Q: The target is a TPR repeat family protein from Orientia tsutsugamushi: MAVAYYAKGISLCELWQHQKAIKHYGAAIQYNPNDADFYISKGISLYELGQHQEAIDLFRNWLR

The starting binder is a nanobody, numbered sequentially along its chain: QVQLQESGGGLVQPGGSLRLSCAASGFTLSTSHMSWVRQAPGEGREWVSTIARRTGRAYYADSVEGRFTIARDNVKNTLYLLMDSLKSDDTAVYYCARVSGSGDEPGKTYWGQGTQVTVSS

In silico complex, binder last:
Amino acid sequence: MAVAYYAKGISLCELWQHQKAIKHYGAAIQYNPNDADFYISKGISLYELGQHQEAIDLFRNWLR
Amino acid sequence: QVQLQESGGGLVQPGGSLRLSCAASGFTLSTSHMSWVRQAPGEGREWVSTIARRTGRAYYADSVEGRFTIARDNVKNTLYLLMDSLKSDDTAVYYCARVSGSGDEPGKTYWGQGTQVTVSS
């Protein structure tokens, strides 16, 4: 389940639909909260939307 | 097999510059998010920078933005960290890391062995 949400988030990101991508990455995190890739990918979409502080926080969570 | 090999660290004076390299094998750099992470003695790991897969957009921690540049050379399959205006607070072991991309199973991060950067007067 987590991989499916993540894959959809990637496709939405490639279509420049970052707000929707964030939602799907968030769903992936709910199913598997320990996968660093989900946090990095969500952070990138947040950064592209101008939400830089939130993005930086997610990049740091990757290291926990 | 995925391998990452860092080089280019050393001793440098404050205000100096270094270029770190991370030679990658077993995958193509542009298919993965690639990061630099550093760890000073007795401290936790600190995220430094990430370059996004495909697009190559770069992201930086506040502490290094404006001084460090992450770059990749897809021909040599090598990741770089160009460090300018170095300060004593930048002293750490620097690691490059491959964060799982669309071509890999989630949950696996690959790390290099690290390269030491020491900034002292």

Where does it sit?

A: Its framework residues Val37, Trp47 and Trp111 cover target Ile56, Phe59, Trp62 and Leu63. Its CDR loops reach across the helices to target Ile40 and Ile44, flanked by acidic Asp35, Asp37 and Glu48. All structures and binding outcomes here are computed, not measured.

Q: In the binder, CDR2 Arg57 touches target Trp16 and salt-bridges Glu48, while the backbone of CDR3 Gly107 hydrogen-bonds to target Asp35. How does Arg57Gly + Gly107Lys affect affinity?

A: Predicted affinity is about the same, so the start remains the baseline. The variant cannot be placed reliably, leaving the result unexplained.

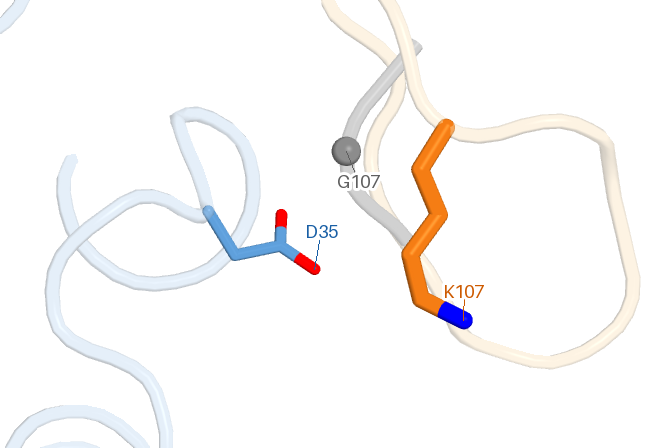
Gly107Lys is shown near target Asp35, with the old residue gray, the new one orange and the target blue. Throughout, dashed lines are the polar contacts of just the one model drawn; the text counts only contacts that most of the models share.

Q: Binder Pro106, in CDR3, grazes target Asp35. Does changing it along with the salt-bridging Arg57, as Arg57Lys + Pro106Asn, improve or spoil binding?

A: It greatly improves predicted binding and becomes the baseline. Lys57 keeps the bridge to target Glu48 but leaves Trp16, and Asn106 still only grazes Asp35. Binder Trp47, Asp62 and Ser102 gain contacts with target Tyr47, His52 and Tyr6, respectively, while binder Trp111 loses target Trp62. Better overall seating may be responsible, but neither substitution can be credited alone.

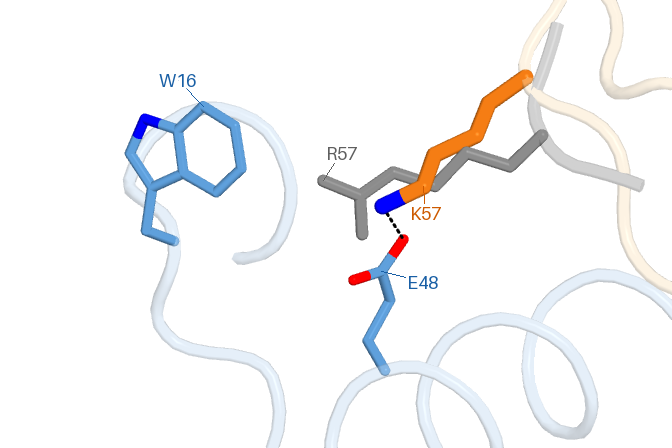
Arg57Lys is shown with target Trp16 and Glu48.

Q: CDR1 His33 contacts target Ile40 and Ser41. In CDR3, Ser100 brushes target Asp37, and Ser102 touches target Tyr6 and Phe38 while hydrogen-bonding to Asp35 and Asp37. Where does His33Tyr + Ser100Val + Ser102Arg stand?

A: Behind the baseline in predicted binding. Tyr33 moves to target Ile44 and Glu48, Val100 to Ser41 and Ile44, and Arg102 to Glu14. The binder apparently shifts, sacrificing its hydrogen bonds around the aspartates.

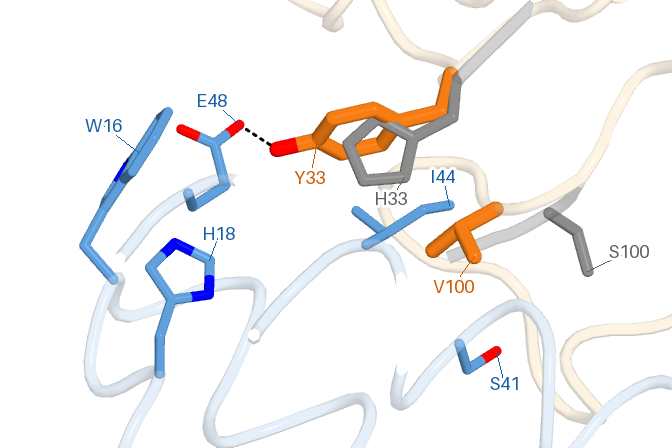
His33Tyr + Ser100Val is shown near target Ser41, Ile44 and Glu48, with the old binder laid onto the new pose.

Q: CDR3 Val99 nestles against target Ala36, Asp37, Ile40 and Trp62. With His33 on target Ile40 and Lys57 on Glu48, is His33Tyr + Lys57Arg + Val99Ile predicted to bind more strongly?

A: No, it appears comparable, and the baseline stays. All three keep their partners, and Tyr33 adds target Ile44. Target Trp62 trades binder Ser35 and Ala97 for Trp111. These fairly conservative changes seem tolerated together.

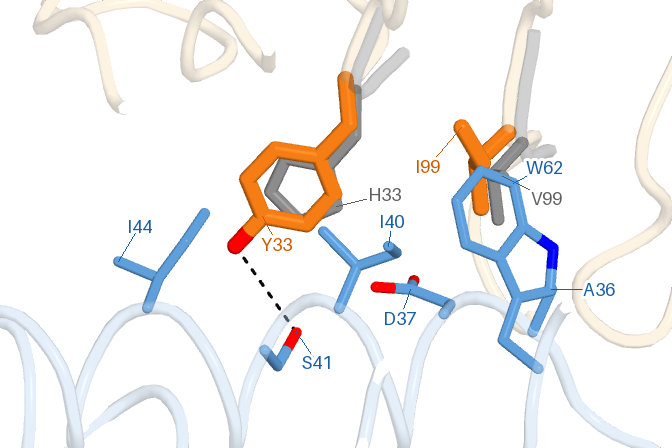
Val99Ile + His33Tyr is shown with target Ala36, Asp37, Ile40, Ser41, Ile44 and Trp62.

Q: CDR2 Arg53 hydrogen-bonds to target Tyr6 and salt-bridges Asp37, while Lys57 and Ser102 also hold target acids. Would I regret ordering Arg53Met + Lys57Val + Ser102Lys?

A: Probably; predicted binding is far worse, and no dependable pose emerges. Removing both CDR2 salt bridges is a plausible cause.

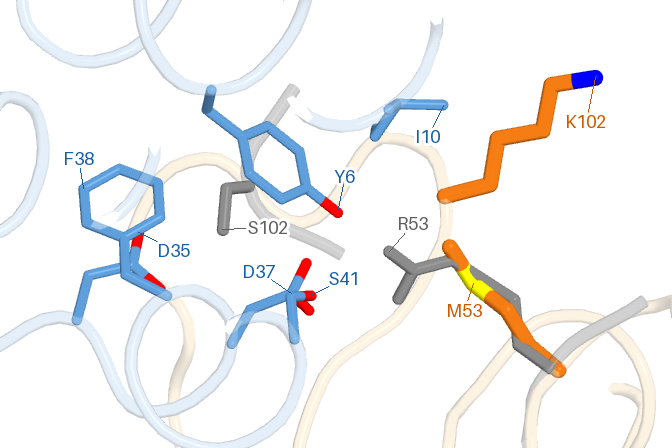
Ser102Lys + Arg53Met is overlaid on the baseline pose near target Tyr6, Asp35, Asp37 and Phe38.

Q: CDR2 Tyr59 lies against target Ile44 and Tyr47 and hydrogen-bonds to Glu48; Ser102 bonds to the target aspartates. Is Tyr59Ile + Ser102Asp likely to reinforce the interaction?

A: No, it is predicted to undermine it badly, and the pose is uncertain. Isoleucine lacks tyrosine's ring and hydroxyl, and Asp102 would probably repel the aspartates.

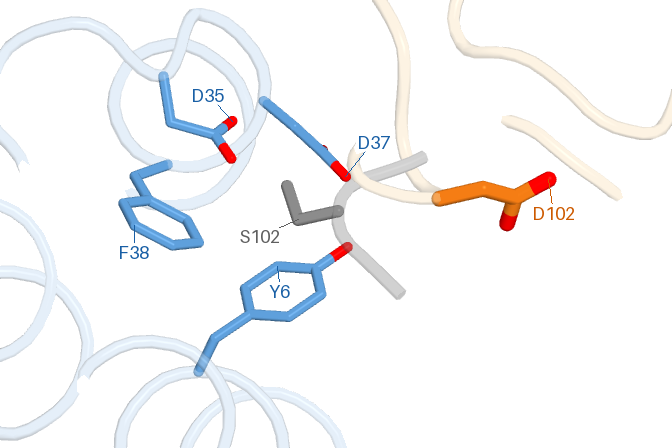
Ser102Asp is overlaid on the baseline pose beside target Tyr6, Asp35, Asp37 and Phe38.

Q: In CDR3, Glu105 has no steady partner, Asn106 grazes target Asp35, and Gly107 bonds backbone to backbone with target Ala36. What does Glu105Pro + Asn106Met + Gly107Glu do to affinity?

A: Predicted affinity falls sharply, with no reliable placement. Adding proline and removing glycine may distort the loop, and Glu107 would bring negative charge toward target Asp35.

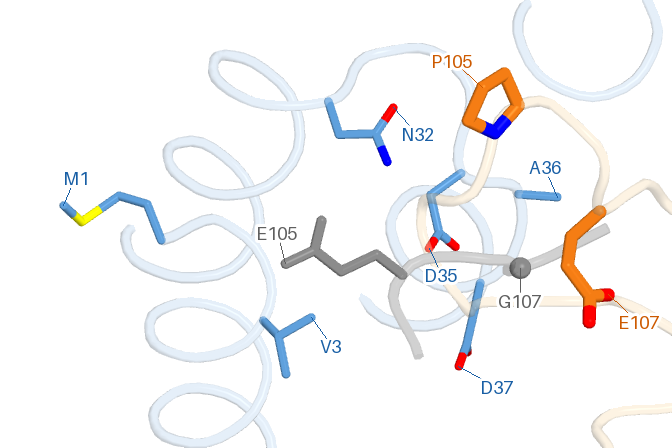
Gly107Glu + Glu105Pro is overlaid on the baseline pose near target Asp35, Ala36 and Asp37.

Q: Does Tyr59Trp + Asn106Met, replacing the tyrosine bonded to target Glu48 and the asparagine skimming Asp35, tend to help or spoil binding?

A: It spoils predicted binding severely and leaves the pose unresolved. Tryptophan may be too bulky and lacks the hydroxyl, though Met106, shared with the previous trial, could also be responsible.

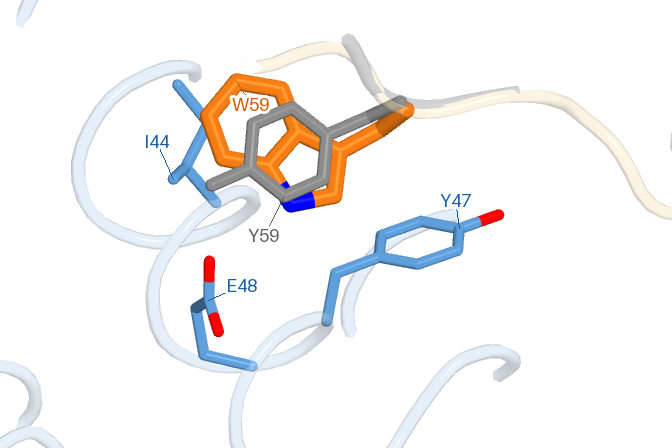
Tyr59Trp is overlaid on the baseline pose against target Ile44, Tyr47 and Glu48.

Q: CDR1 Ser32 makes no lasting contact, and Ser100 only brushes target Asp37. Where does Ser32Asp + Ser100Thr stand against the baseline?

A: Ahead in predicted binding, so it is carried forward. Neither residue gains a contact. Binder Asn106 now engages target Asn32 and Asp35, while binder Ser35 loses its packing against target Trp62 and Ser102 loses a hydrogen bond to Asp37. These contacts do not clearly explain the gain.

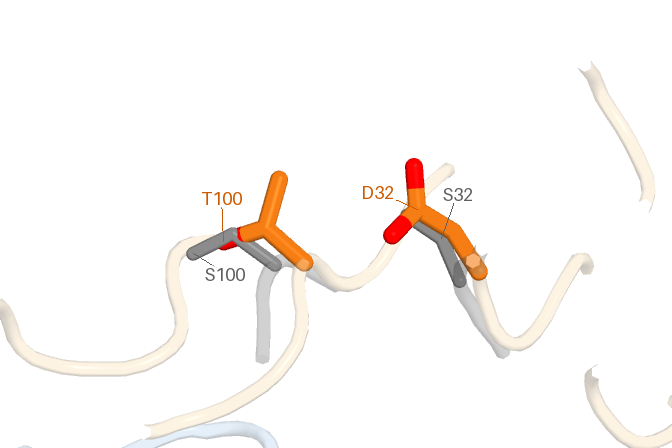
Ser100Thr + Ser32Asp is shown with no target residue close enough to draw.

Q: Arg53 holds target Tyr6 and Asp37, and the Gly107 backbone bonds to target Asp35 and Ala36. Is Arg53Tyr + Gly107Tyr predicted to bind more strongly?

A: No, it is expected to bind far more weakly. Tyr53 has no steady partner, and Tyr107 rests on target Asn34, Asp35 and Ala36 without the backbone bonds. Binder Ser102 also loses its aspartate bonds. The new packing seems a poor replacement for that polar network.

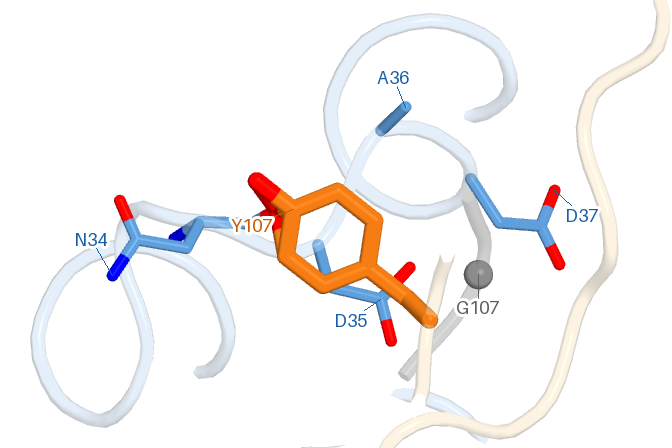
Gly107Tyr is shown with target Asn34, Asp35, Ala36 and Asp37.

Q: His33 and Val99 both touch target Ile40, and Val99 also meets target Trp62. Is His33Phe + Val99Met an order I'd regret?

A: Probably; computed binding is much worse, with no trustworthy pose. Since Tyr33 and Ile99 are tolerated together, position 33 may need a polar group, or position 99 a compact, branched side chain.

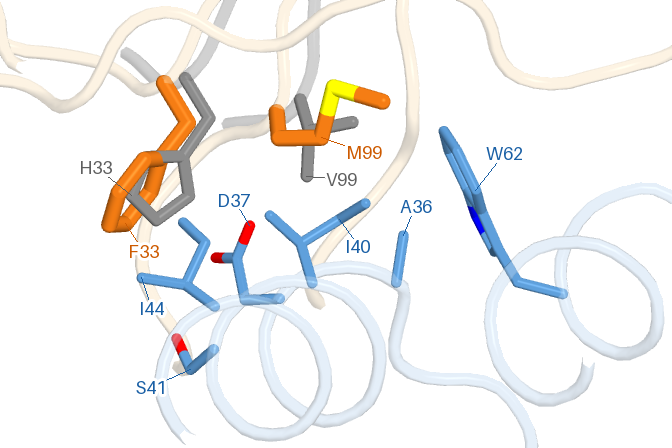
Val99Met + His33Phe is shown with target Ala36, Asp37, Ile40, Ser41, Ile44 and Trp62.

Q: CDR1 Ser35 skims target Trp62, and CDR2 Ala52 skims Ile44. Ser102 contacts target Tyr6, Phe38, Asp35 and Asp37. Would Ser35Val + Ala52Leu + Ser102Arg reinforce the interaction?

A: Yes, it is predicted to, and this becomes the baseline. Leu52 packs against target Ile44, and Arg102 salt-bridges both aspartates while keeping the aromatic contacts. Val35 makes only glancing contact. The additions plausibly outweigh contacts lost by binder Val37 and Asn106. Arg102 sits elsewhere when combined with Tyr33 and Val100, so its value seems to depend on context.

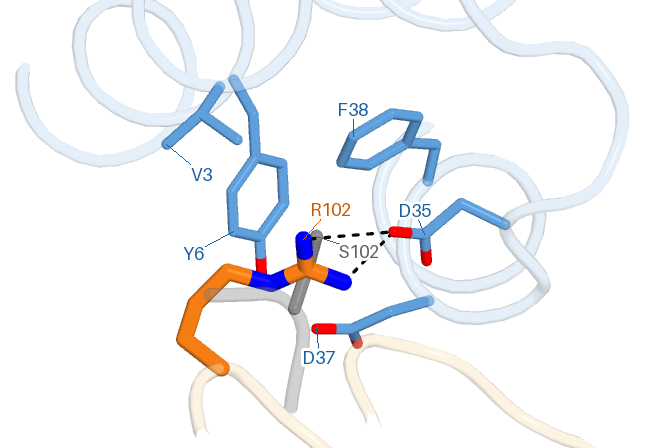
Ser102Arg is shown with target Tyr6, Asp35, Asp37 and Phe38.

Q: His33 touches target Ile40, and Arg102 now bridges Asp35 and Asp37. What is the effect of His33Lys + Arg102His on affinity?

A: Modelled affinity decreases. Lys33 touches target Ile40 and Ile44 and bridges Asp37, but binder Arg53 loses its own bridge there. His102 keeps the aromatic contacts and hydrogen-bonds to target Asp35, yet this mostly neutral ring probably cannot replace arginine's charge.

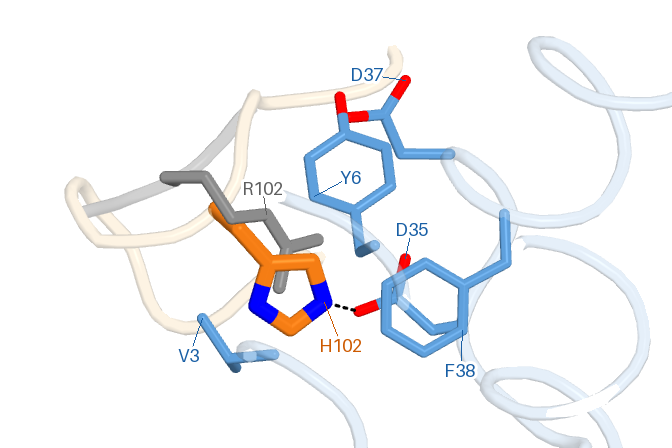
Arg102His is shown with target Tyr6, Asp35, Asp37 and Phe38.

Q: Val99 sits against target Ile40 and Trp62, Thr100 brushes Asp37, and Arg102 holds both aspartates. Does Val99Tyr + Thr100Tyr + Arg102Met improve or spoil binding?

A: Predicted binding suffers greatly, and no convincing pose remains. The tyrosines may crowd the interface, and methionine cannot form salt bridges.

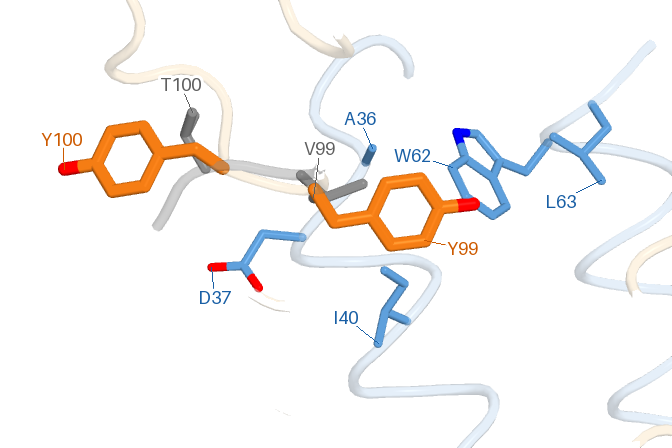
Val99Tyr + Thr100Tyr is overlaid on the baseline pose near target Asp37, Ile40 and Trp62.

Q: CDR2 Thr50 grazes target Ile40, Arg53 bridges target Asp37, and CDR3 Gly101 grazes that same aspartate. Where does Thr50Phe + Arg53Ser + Gly101Trp stand?

A: Far behind the baseline in the predictions. Phe50 reaches target Ile40, Ile44 and Phe59, but Ser53 disengages and Trp101 hardly touches the target. Binder Arg102 loses target Tyr6 and both salt bridges. Extra hydrophobic contact apparently cannot make up for the lost charge pairing.

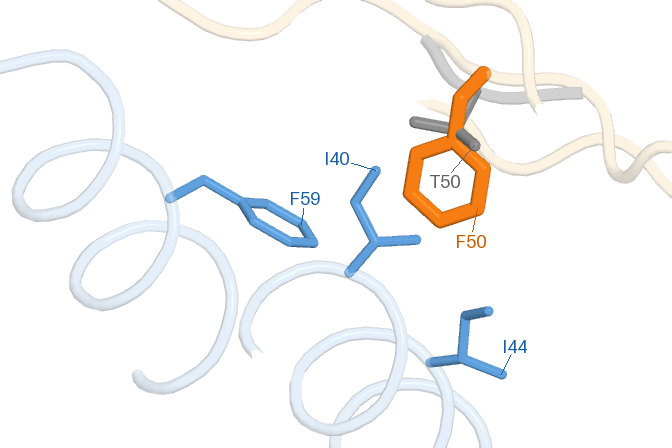
Thr50Phe is shown with target Ile40, Ile44 and Phe59.

Q: Lys57 pairs with target Glu48, and Arg102 with Asp35 and Asp37. Is Lys57His + Arg102Tyr predicted to bind more strongly?

A: No, predicted binding is much weaker. His57 scarcely reaches target Glu48, and Tyr102 lies against target Val3 instead. Losing salt bridges at both acidic patches is the likely reason.

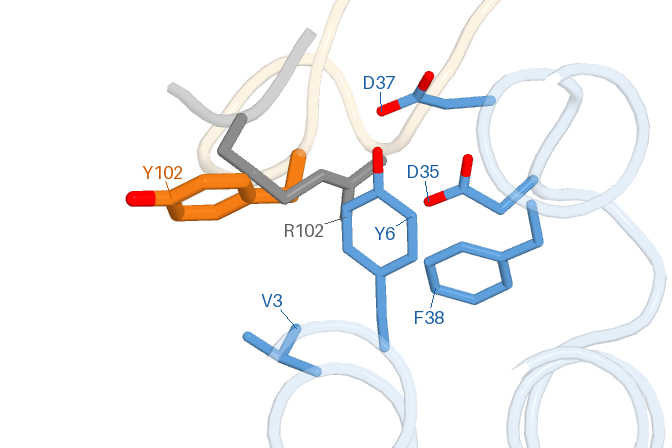
Arg102Tyr is shown with target Val3, Tyr6, Asp35, Asp37 and Phe38.

Q: Which design is best overall?

A: The one carrying Ser32Asp + Ser35Val + Ala52Leu + Arg57Lys + Ser100Thr + Ser102Arg + Pro106Asn. It has a confidently modelled interface and is predicted to bind far better than the start: QVQLQESGGGLVQPGGSLRLSCAASGFTLSTDHMVWVRQAPGEGREWVSTILRRTGKAYYADSVEGRFTIARDNVKNTLYLLMDSLKSDDTAVYYCARVTGRGDENGKTYWGQGTQVTVSS

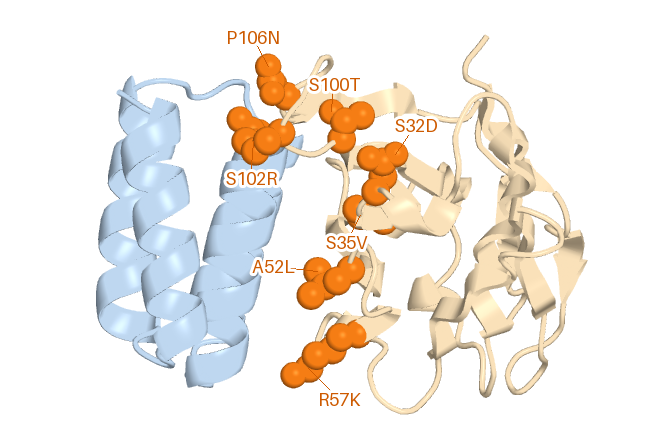
The final complex shows the target in pale blue, the binder in pale orange and the substituted side chains as orange spheres.

Q: What does this target want from a binder?

A: The predictions favor a hydrophobic center flanked by positive charges. Binder Arg53 and Arg102 hold the target's Asp35 and Asp37 patch, while lysine or arginine at 57 meets target Glu48. Between them, binder His33, Leu52 and a branched residue at 99 cover target Ile40, Ile44 and Trp62, and binder Tyr59 supplies both a ring and a hydrogen bond. Framework Trp47 covers target Tyr47, Ile56 and Phe59, and framework Val37, Arg45 and Trp111 surround target Leu63. Glycine at 107 suits the backbone bond to target Ala36.

The predictions generally disfavor trading salt bridges for bulk, placing acids at 102 or 107, replacing Tyr59, or putting methionine or tyrosine at 99. Because every trial combines substitutions, these preferences for individual positions remain inferences.